A nanobody against glutaredoxin from Hippea

The starting design was a nanobody that sat with CDR3 along an exposed strand of its target, glutaredoxin from Hippea, and with CDR1 and CDR2 alongside. All structures and changes in binding described here came from computer prediction, with nothing measured in a laboratory.

Target sequence: MKSIKELPETKGKYVLMFVSNHCPYCRQMEKLMKQIEKDYLDKGIEFYVLNISSNPEIATKYNIMSTPLTYFMNGKEVVGKEMGAVSKRAVELELEELLKAGEFIKKIKKLFGFGKG

Starting nanobody, numbered sequentially and not by an antibody scheme: EVQLVESGGGLVQAGDSLRLSCTASGRTSGIMSMAWFRQAPGKEREFVSVISWFSGKTDYADSVRGRFSISADSAKNTVYLQMNSLKPEDTAVYYCAVSRLLPDTLRTDPSDYNHWGQGTQVTVSS

In CDR3, Leu102 lay against the target's Tyr62, Tyr71, Met73 and Val78 and made a backbone hydrogen bond with its Lys76. The binder's Arg100 paired with the backbone of Val78, Leu101 rested on Lys76 and Glu77, Pro103 on Tyr62, and Asn114 hydrogen-bonded to Glu77. From CDR1, Arg27 formed a salt bridge with the target's Glu94, Ser29 bonded to the Lys81 backbone, and Met32 covered Tyr71 and Val78. Phe54 of CDR2 leaned on Lys81. Each mutant was compared with the working design, the best found up to that point.

The first mutant combined Ser29Met, Ser55Ala and Arg100Gly, and predicted binding was greatly reduced. No reliable pose emerged. The side chains that had bonded to the target's backbone at Lys81 and Val78 were both gone, but no single substitution could be blamed.

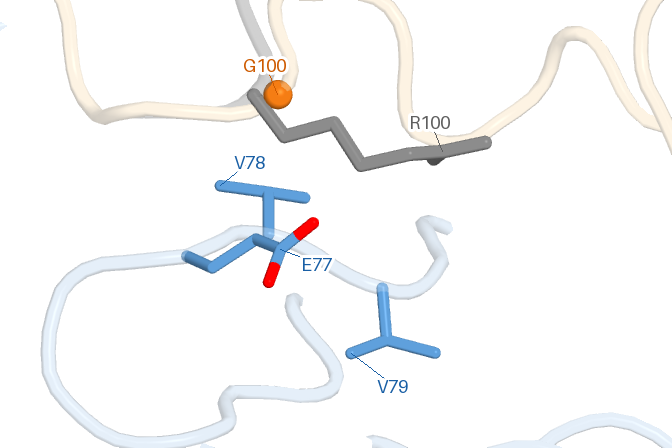
Arg100Gly beside Glu77, Val78 and Val79, with the old side chain gray, the new one orange and target residues blue. Here and below, any dashes link polar atoms that lie close in one sampled model; the text counts only contacts that most of the models share.

With Ser55Asn, computed binding went down. Either side chain only grazed the target's Asn63. In CDR3, however, Leu102 lost its backbone bond to Lys76 and Pro103 left Tyr62, suggesting that a peripheral change had disturbed the centre of the site.

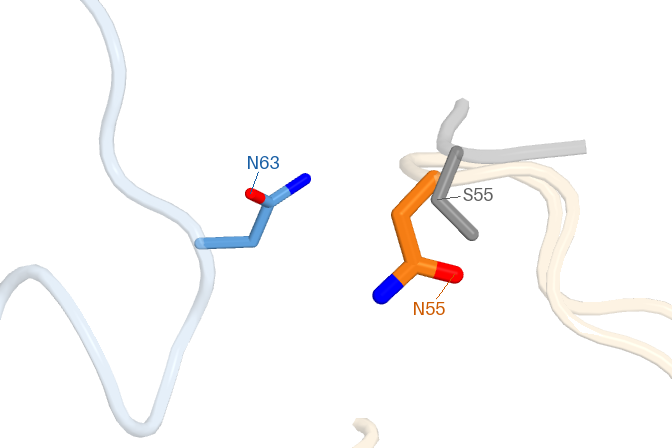
Ser55Asn near the target's Asn63.

Arg27Phe, Leu101Tyr and Pro103Ile together had a strongly negative predicted effect. The complex could not be modelled with confidence. Phenylalanine could not have kept the salt bridge to the target's Glu94, though the bulkier CDR3 may have mattered as much.

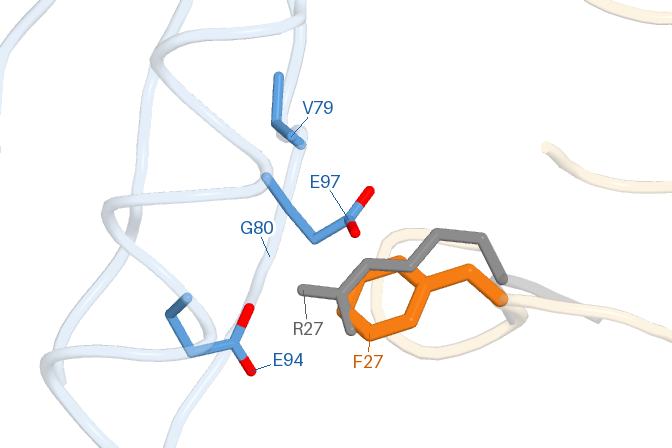
Arg27Phe, laid onto the earlier pose, with the target's Val79, Gly80, Glu94 and Glu97.

Asn114Gln improved predicted binding and became the working design. This CDR3 residue exchanged its hydrogen bond with the target's Glu77 for packing against it. The extra methylene may have allowed a more comfortable fit, although the contacts alone did not explain the gain.

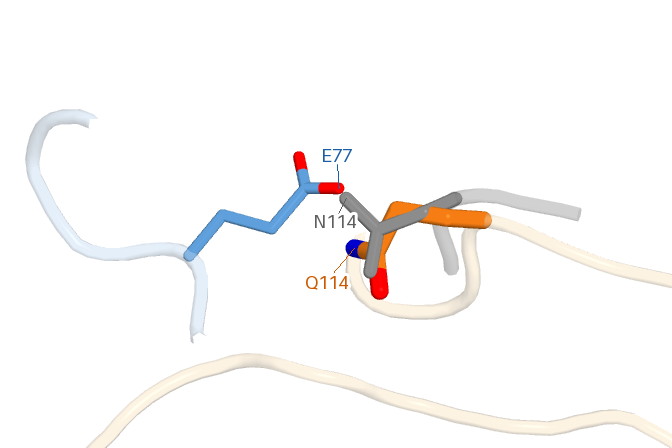
Asn114Gln next to the target's Glu77.

Pro103Val left predicted binding essentially unchanged and was not kept. Valine only brushed the target's Tyr62, where proline had packed, and Leu102 slipped off Val78. Meanwhile Arg100 gained a salt bridge with Glu77 and a bond to the Val79 backbone, which perhaps compensated.

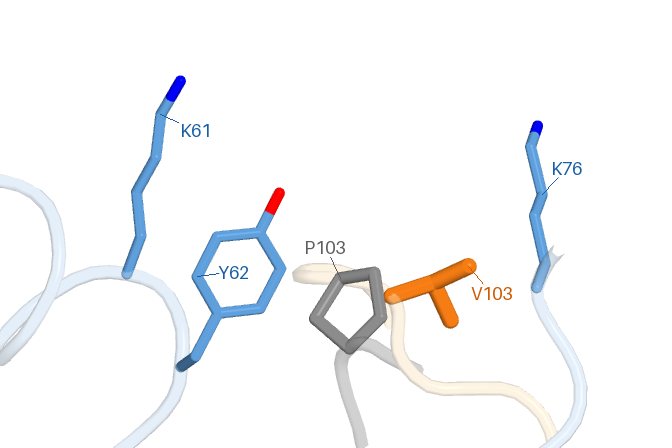
Pro103Val with the target's Lys61, Tyr62 and Lys76.

For Arg100Ser, the predicted effect was negative. Serine kept both the packing on the target's Glu77 and the backbone bond with Val78, so the contacts gave no clear cause. Losing a positive charge near the glutamate was one possibility.

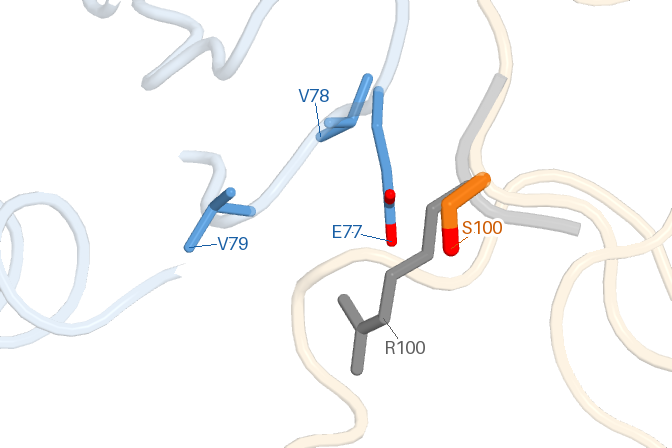
Arg100Ser alongside the target's Glu77, Val78 and Val79.

The next mutant carried Gly30Val, Met32Gln and Asp104Glu, and computed binding fell sharply. Val30 gained packing on the target's Val78 and Val79, and Glu104 on Lys61 and Tyr62. Gln32, however, lost methionine's contact with Tyr71, while Phe54, Leu102 and Pro103 also gave up packing. A polar amide on a hydrophobic patch was a plausible cause, though it was not tested alone.

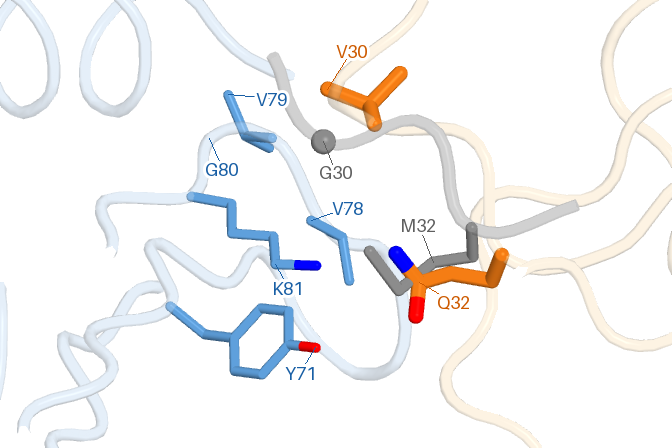
Gly30Val and Met32Gln with the target's Tyr71 and Val78 through Lys81.

Predicted binding was much reduced by Phe54Tyr, Arg100Gly and Pro103Ala. Tyr54 added a hydrogen bond to the target's Lys81, but Gly100 no longer lay against Glu77, Ala103 hardly reached Tyr62, and Leu102 left Val78. The new bond apparently could not make up for a less snug CDR3.

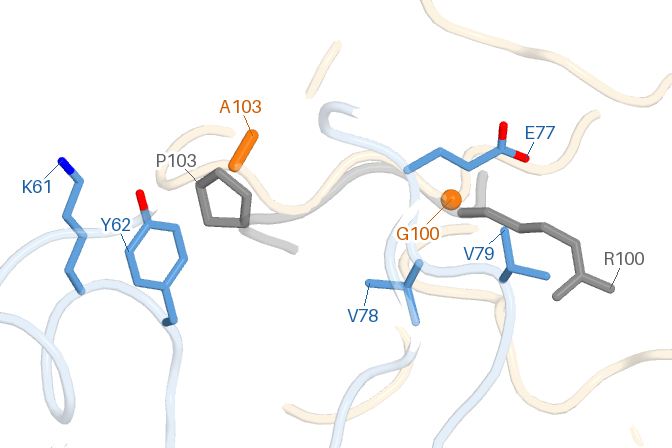
Arg100Gly and Pro103Ala with the target's Lys61, Tyr62 and Glu77 through Val79.

Arg27Tyr made little difference to computed binding and was set aside. In the working design, arginine had rested on the target's Val79 and formed a salt bridge with Glu97. Tyrosine packed on both and hydrogen-bonded to Glu94, so a large polar side chain seemed able to serve here without a charge.

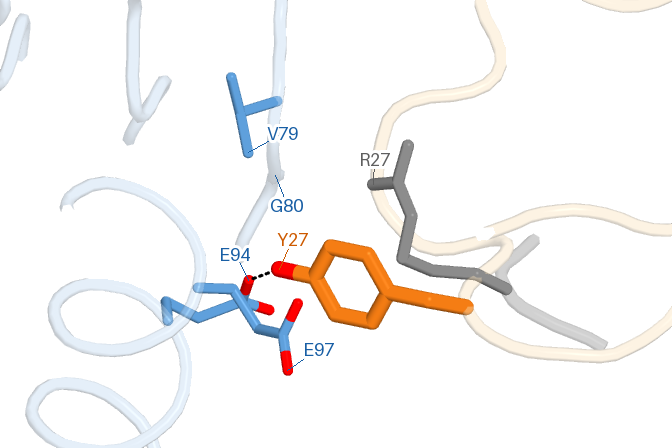
Arg27Tyr among the target's Val79, Gly80, Glu94 and Glu97.

Arg100Asn sent computed binding down. The backbone bond with the target's Val78 survived, as expected for a bond that needs no side chain, but the packing on Glu77 disappeared. Like serine, the short neutral residue did not by itself replace arginine.

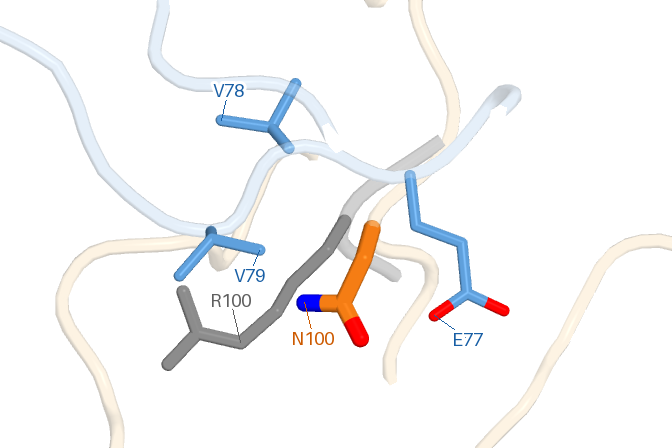
Arg100Asn beside the target's Glu77, Val78 and Val79.

For Arg100Gln with Leu102Phe and Asp104His, the predicted effect was strongly negative. Gln100 left the target's Glu77, but Phe102 kept all of leucine's partners, which now included Leu7, and reached Phe18 as well. His104 bonded to the Tyr62 backbone and packed on Tyr62 and Asn63. These added contacts did not account for the result; the ring at 102 may have crowded its pocket.

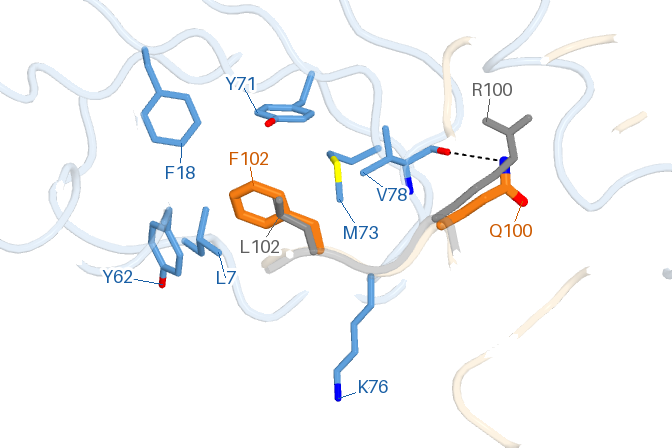
Leu102Phe and Arg100Gln with the target's Leu7, Phe18, Tyr62, Tyr71, Met73, Lys76 and Val78.

Leu102Ala alone greatly reduced predicted binding. Alanine held the backbone bond to the target's Lys76 and still touched Tyr62, but lost Leu7, Tyr71, Met73 and Val78. The binder's Met32 also came away from Tyr71. This was the clearest sign that leucine anchored the interface by filling a hydrophobic pocket.

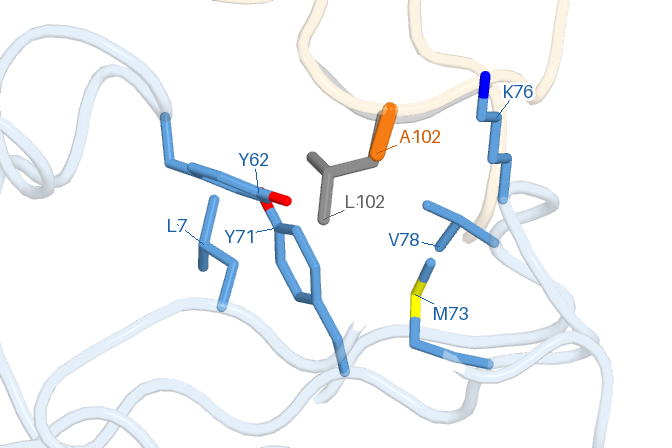
Leu102Ala facing the target's Leu7, Tyr62, Tyr71, Met73, Lys76 and Val78.

When Met32Asp, Lys57Phe and Arg100Leu were combined, computed binding dropped steeply. The pose was too uncertain to interpret. Lys57 in CDR2 had made no lasting contact, so suspicion fell more on the other substitutions, especially a carboxylate replacing the methionine that had covered the target's Tyr71 and Val78.

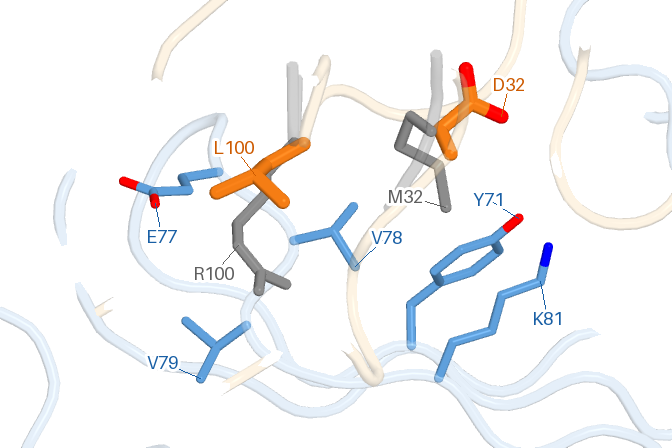
Arg100Leu and Met32Asp with the target's Tyr71, Glu77, Val78, Val79 and Lys81.

Gly30Ser, Phe54Thr and Arg100Ser had a positive predicted effect, and this mutant became the working design. Ser30 packed on the target's Val79, the backbones of the binder's Ser29 and Ile31 bonded to Lys81, and Arg27 regained its salt bridge with Glu94. Thr54 gave up the packing on Lys81, and Ser100 kept only its backbone bond with Val78. Since Arg100Ser had been unfavorable alone, its partners presumably made the difference, perhaps by letting CDR1 settle closer.

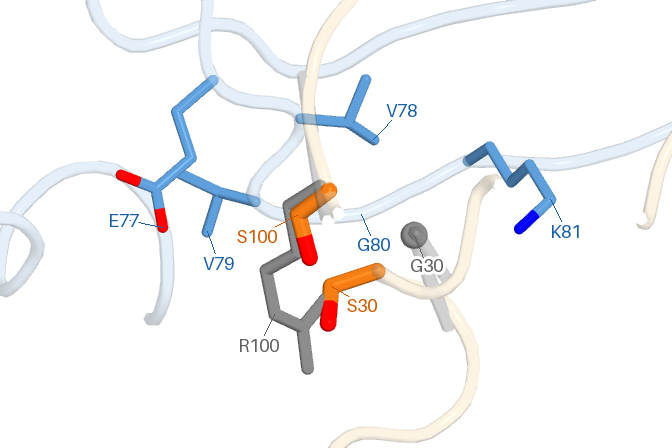
Arg100Ser and Gly30Ser along the target's Glu77 through Lys81.

Predicted binding was improved by Ser30Val, Pro103Ser and Asp104Glu, which were all carried forward. Val30 covered the target's Val78 as well as Val79, and the longer Glu104 reached Lys61 and Tyr62, putting its negative charge near the lysine. Ser103 made little contact, and the CDR1 backbone bonds to Lys81 were lost. Val30 and Glu104 had both appeared in the mutant with Met32Gln, which strengthened the suspicion of that glutamine, although the backgrounds differed.

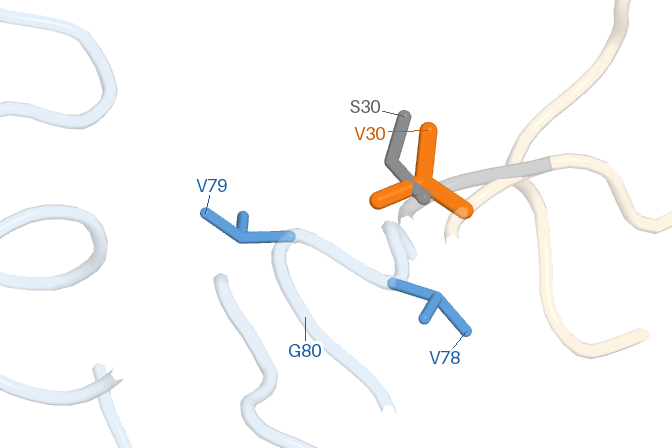
Ser30Val against the target's Val78, Val79 and Gly80.

With Leu102Tyr, Ser103Asn and Glu104Asp, computed binding went far down. Tyr102 kept the pocket contacts and added the target's Val78, while Asn103 remained marginal. The shorter Asp104 lost its packing on Lys61 and Tyr62. Either that lost reach or a bulky, hydroxyl-bearing ring in the pocket could have been responsible.

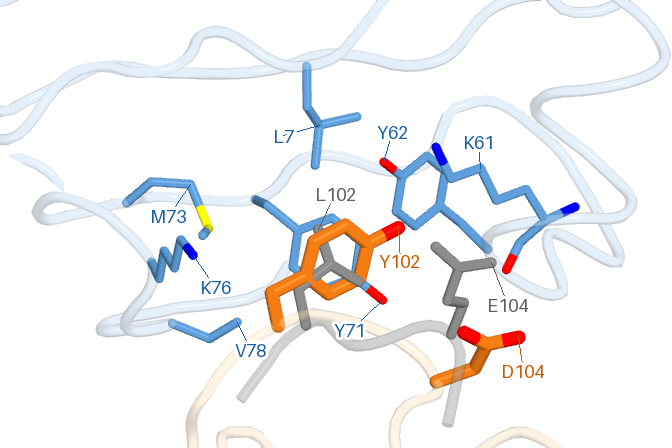
Leu102Tyr and Glu104Asp with the target's Leu7, Lys61, Tyr62, Tyr71, Met73, Lys76 and Val78.

The predicted effect of Ser29Thr, Ser100Val and Leu102Tyr was heavily negative. No dependable pose was found. Ser29 had scarcely met the target, whereas residues 100 and 102 had both bonded to its backbone. Every mutant with an aromatic residue at 102 had fared badly, though always with other substitutions present.

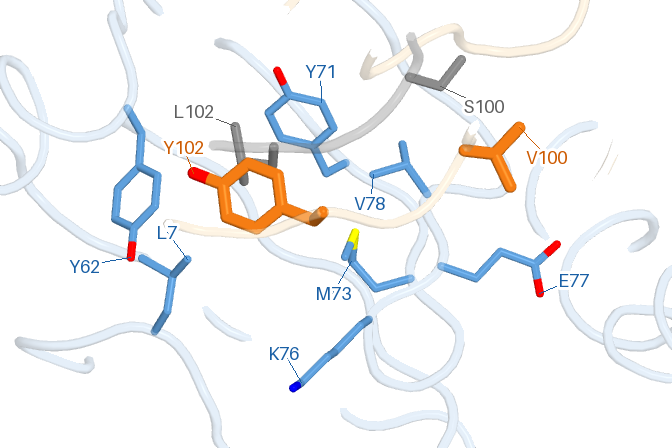
Leu102Tyr and Ser100Val with the target's Leu7, Tyr62, Tyr71, Met73 and Lys76 through Val78.

Val30Gly, Met32Ile and Ser100Asn reduced predicted binding by a wide margin. Asn100 preserved the backbone bond with the target's Val78, but Gly30 only skimmed Val78 and Val79, and Ile32 failed to reach Tyr71. The likely cost was CDR1's hydrophobic coverage, with branched isoleucine lacking methionine's flexible reach.

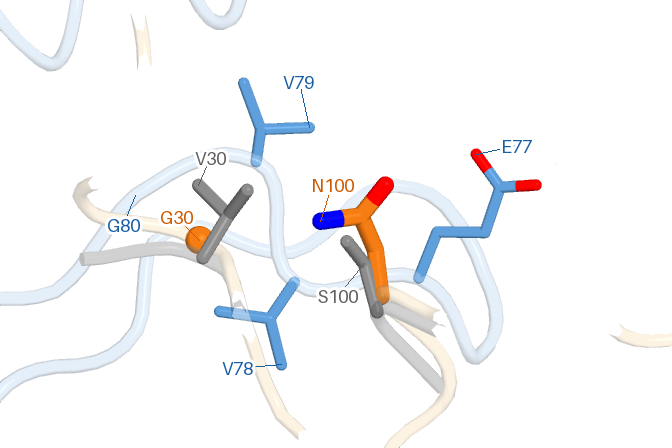
Val30Gly and Ser100Asn along the target's Glu77 through Gly80.

The best design overall differed from the start by Gly30Val, Phe54Thr, Arg100Ser, Pro103Ser, Asp104Glu and Asn114Gln. Its predicted binding was greatly improved, and its interface was modelled with confidence.

Final nanobody: EVQLVESGGGLVQAGDSLRLSCTASGRTSVIMSMAWFRQAPGKEREFVSVISWTSGKTDYADSVRGRFSISADSAKNTVYLQMNSLKPEDTAVYYCAVSSLLSETLRTDPSDYQHWGQGTQVTVSS

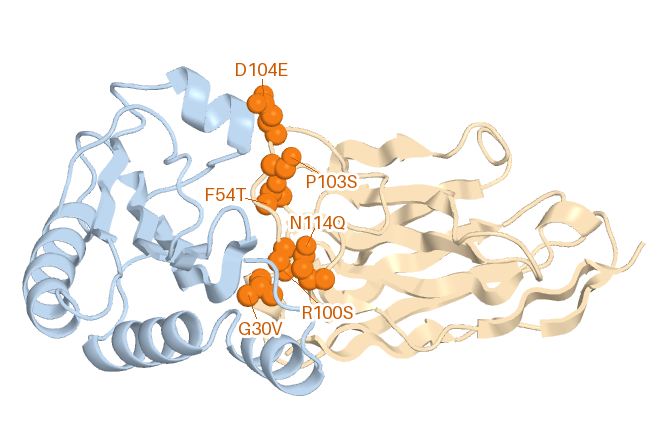
The final complex, with the target pale blue, the binder pale orange and side chains that differ from the start as orange spheres.

Above all, the predictions favored leucine at binder position 102, in the pocket formed by the target's Leu7, Tyr62, Tyr71 and Met73, with backbone bonds from 102 to Lys76 and from 100 to Val78 and with Leu101 lying over Lys76 and Glu77. Around this core, the best design had methionine at 32 reaching Tyr71, valine at 30 covering Val78 and Val79, and glutamate at 104 reaching Lys61 and Tyr62, though the evidence for these came from combined substitutions. Position 27 took arginine or tyrosine facing Glu94 and Glu97. Glutamine was preferred at 114, despite making no clear contact in the final complex, and serine was preferred to asparagine at 55.

The predictions argued against shrinking Leu102 and, less directly, against an aromatic residue there or a polar or branched one at 32. They also disfavored replacing Arg100 with a short polar residue on its own; serine there paid off only in company with changes at 30 and 54.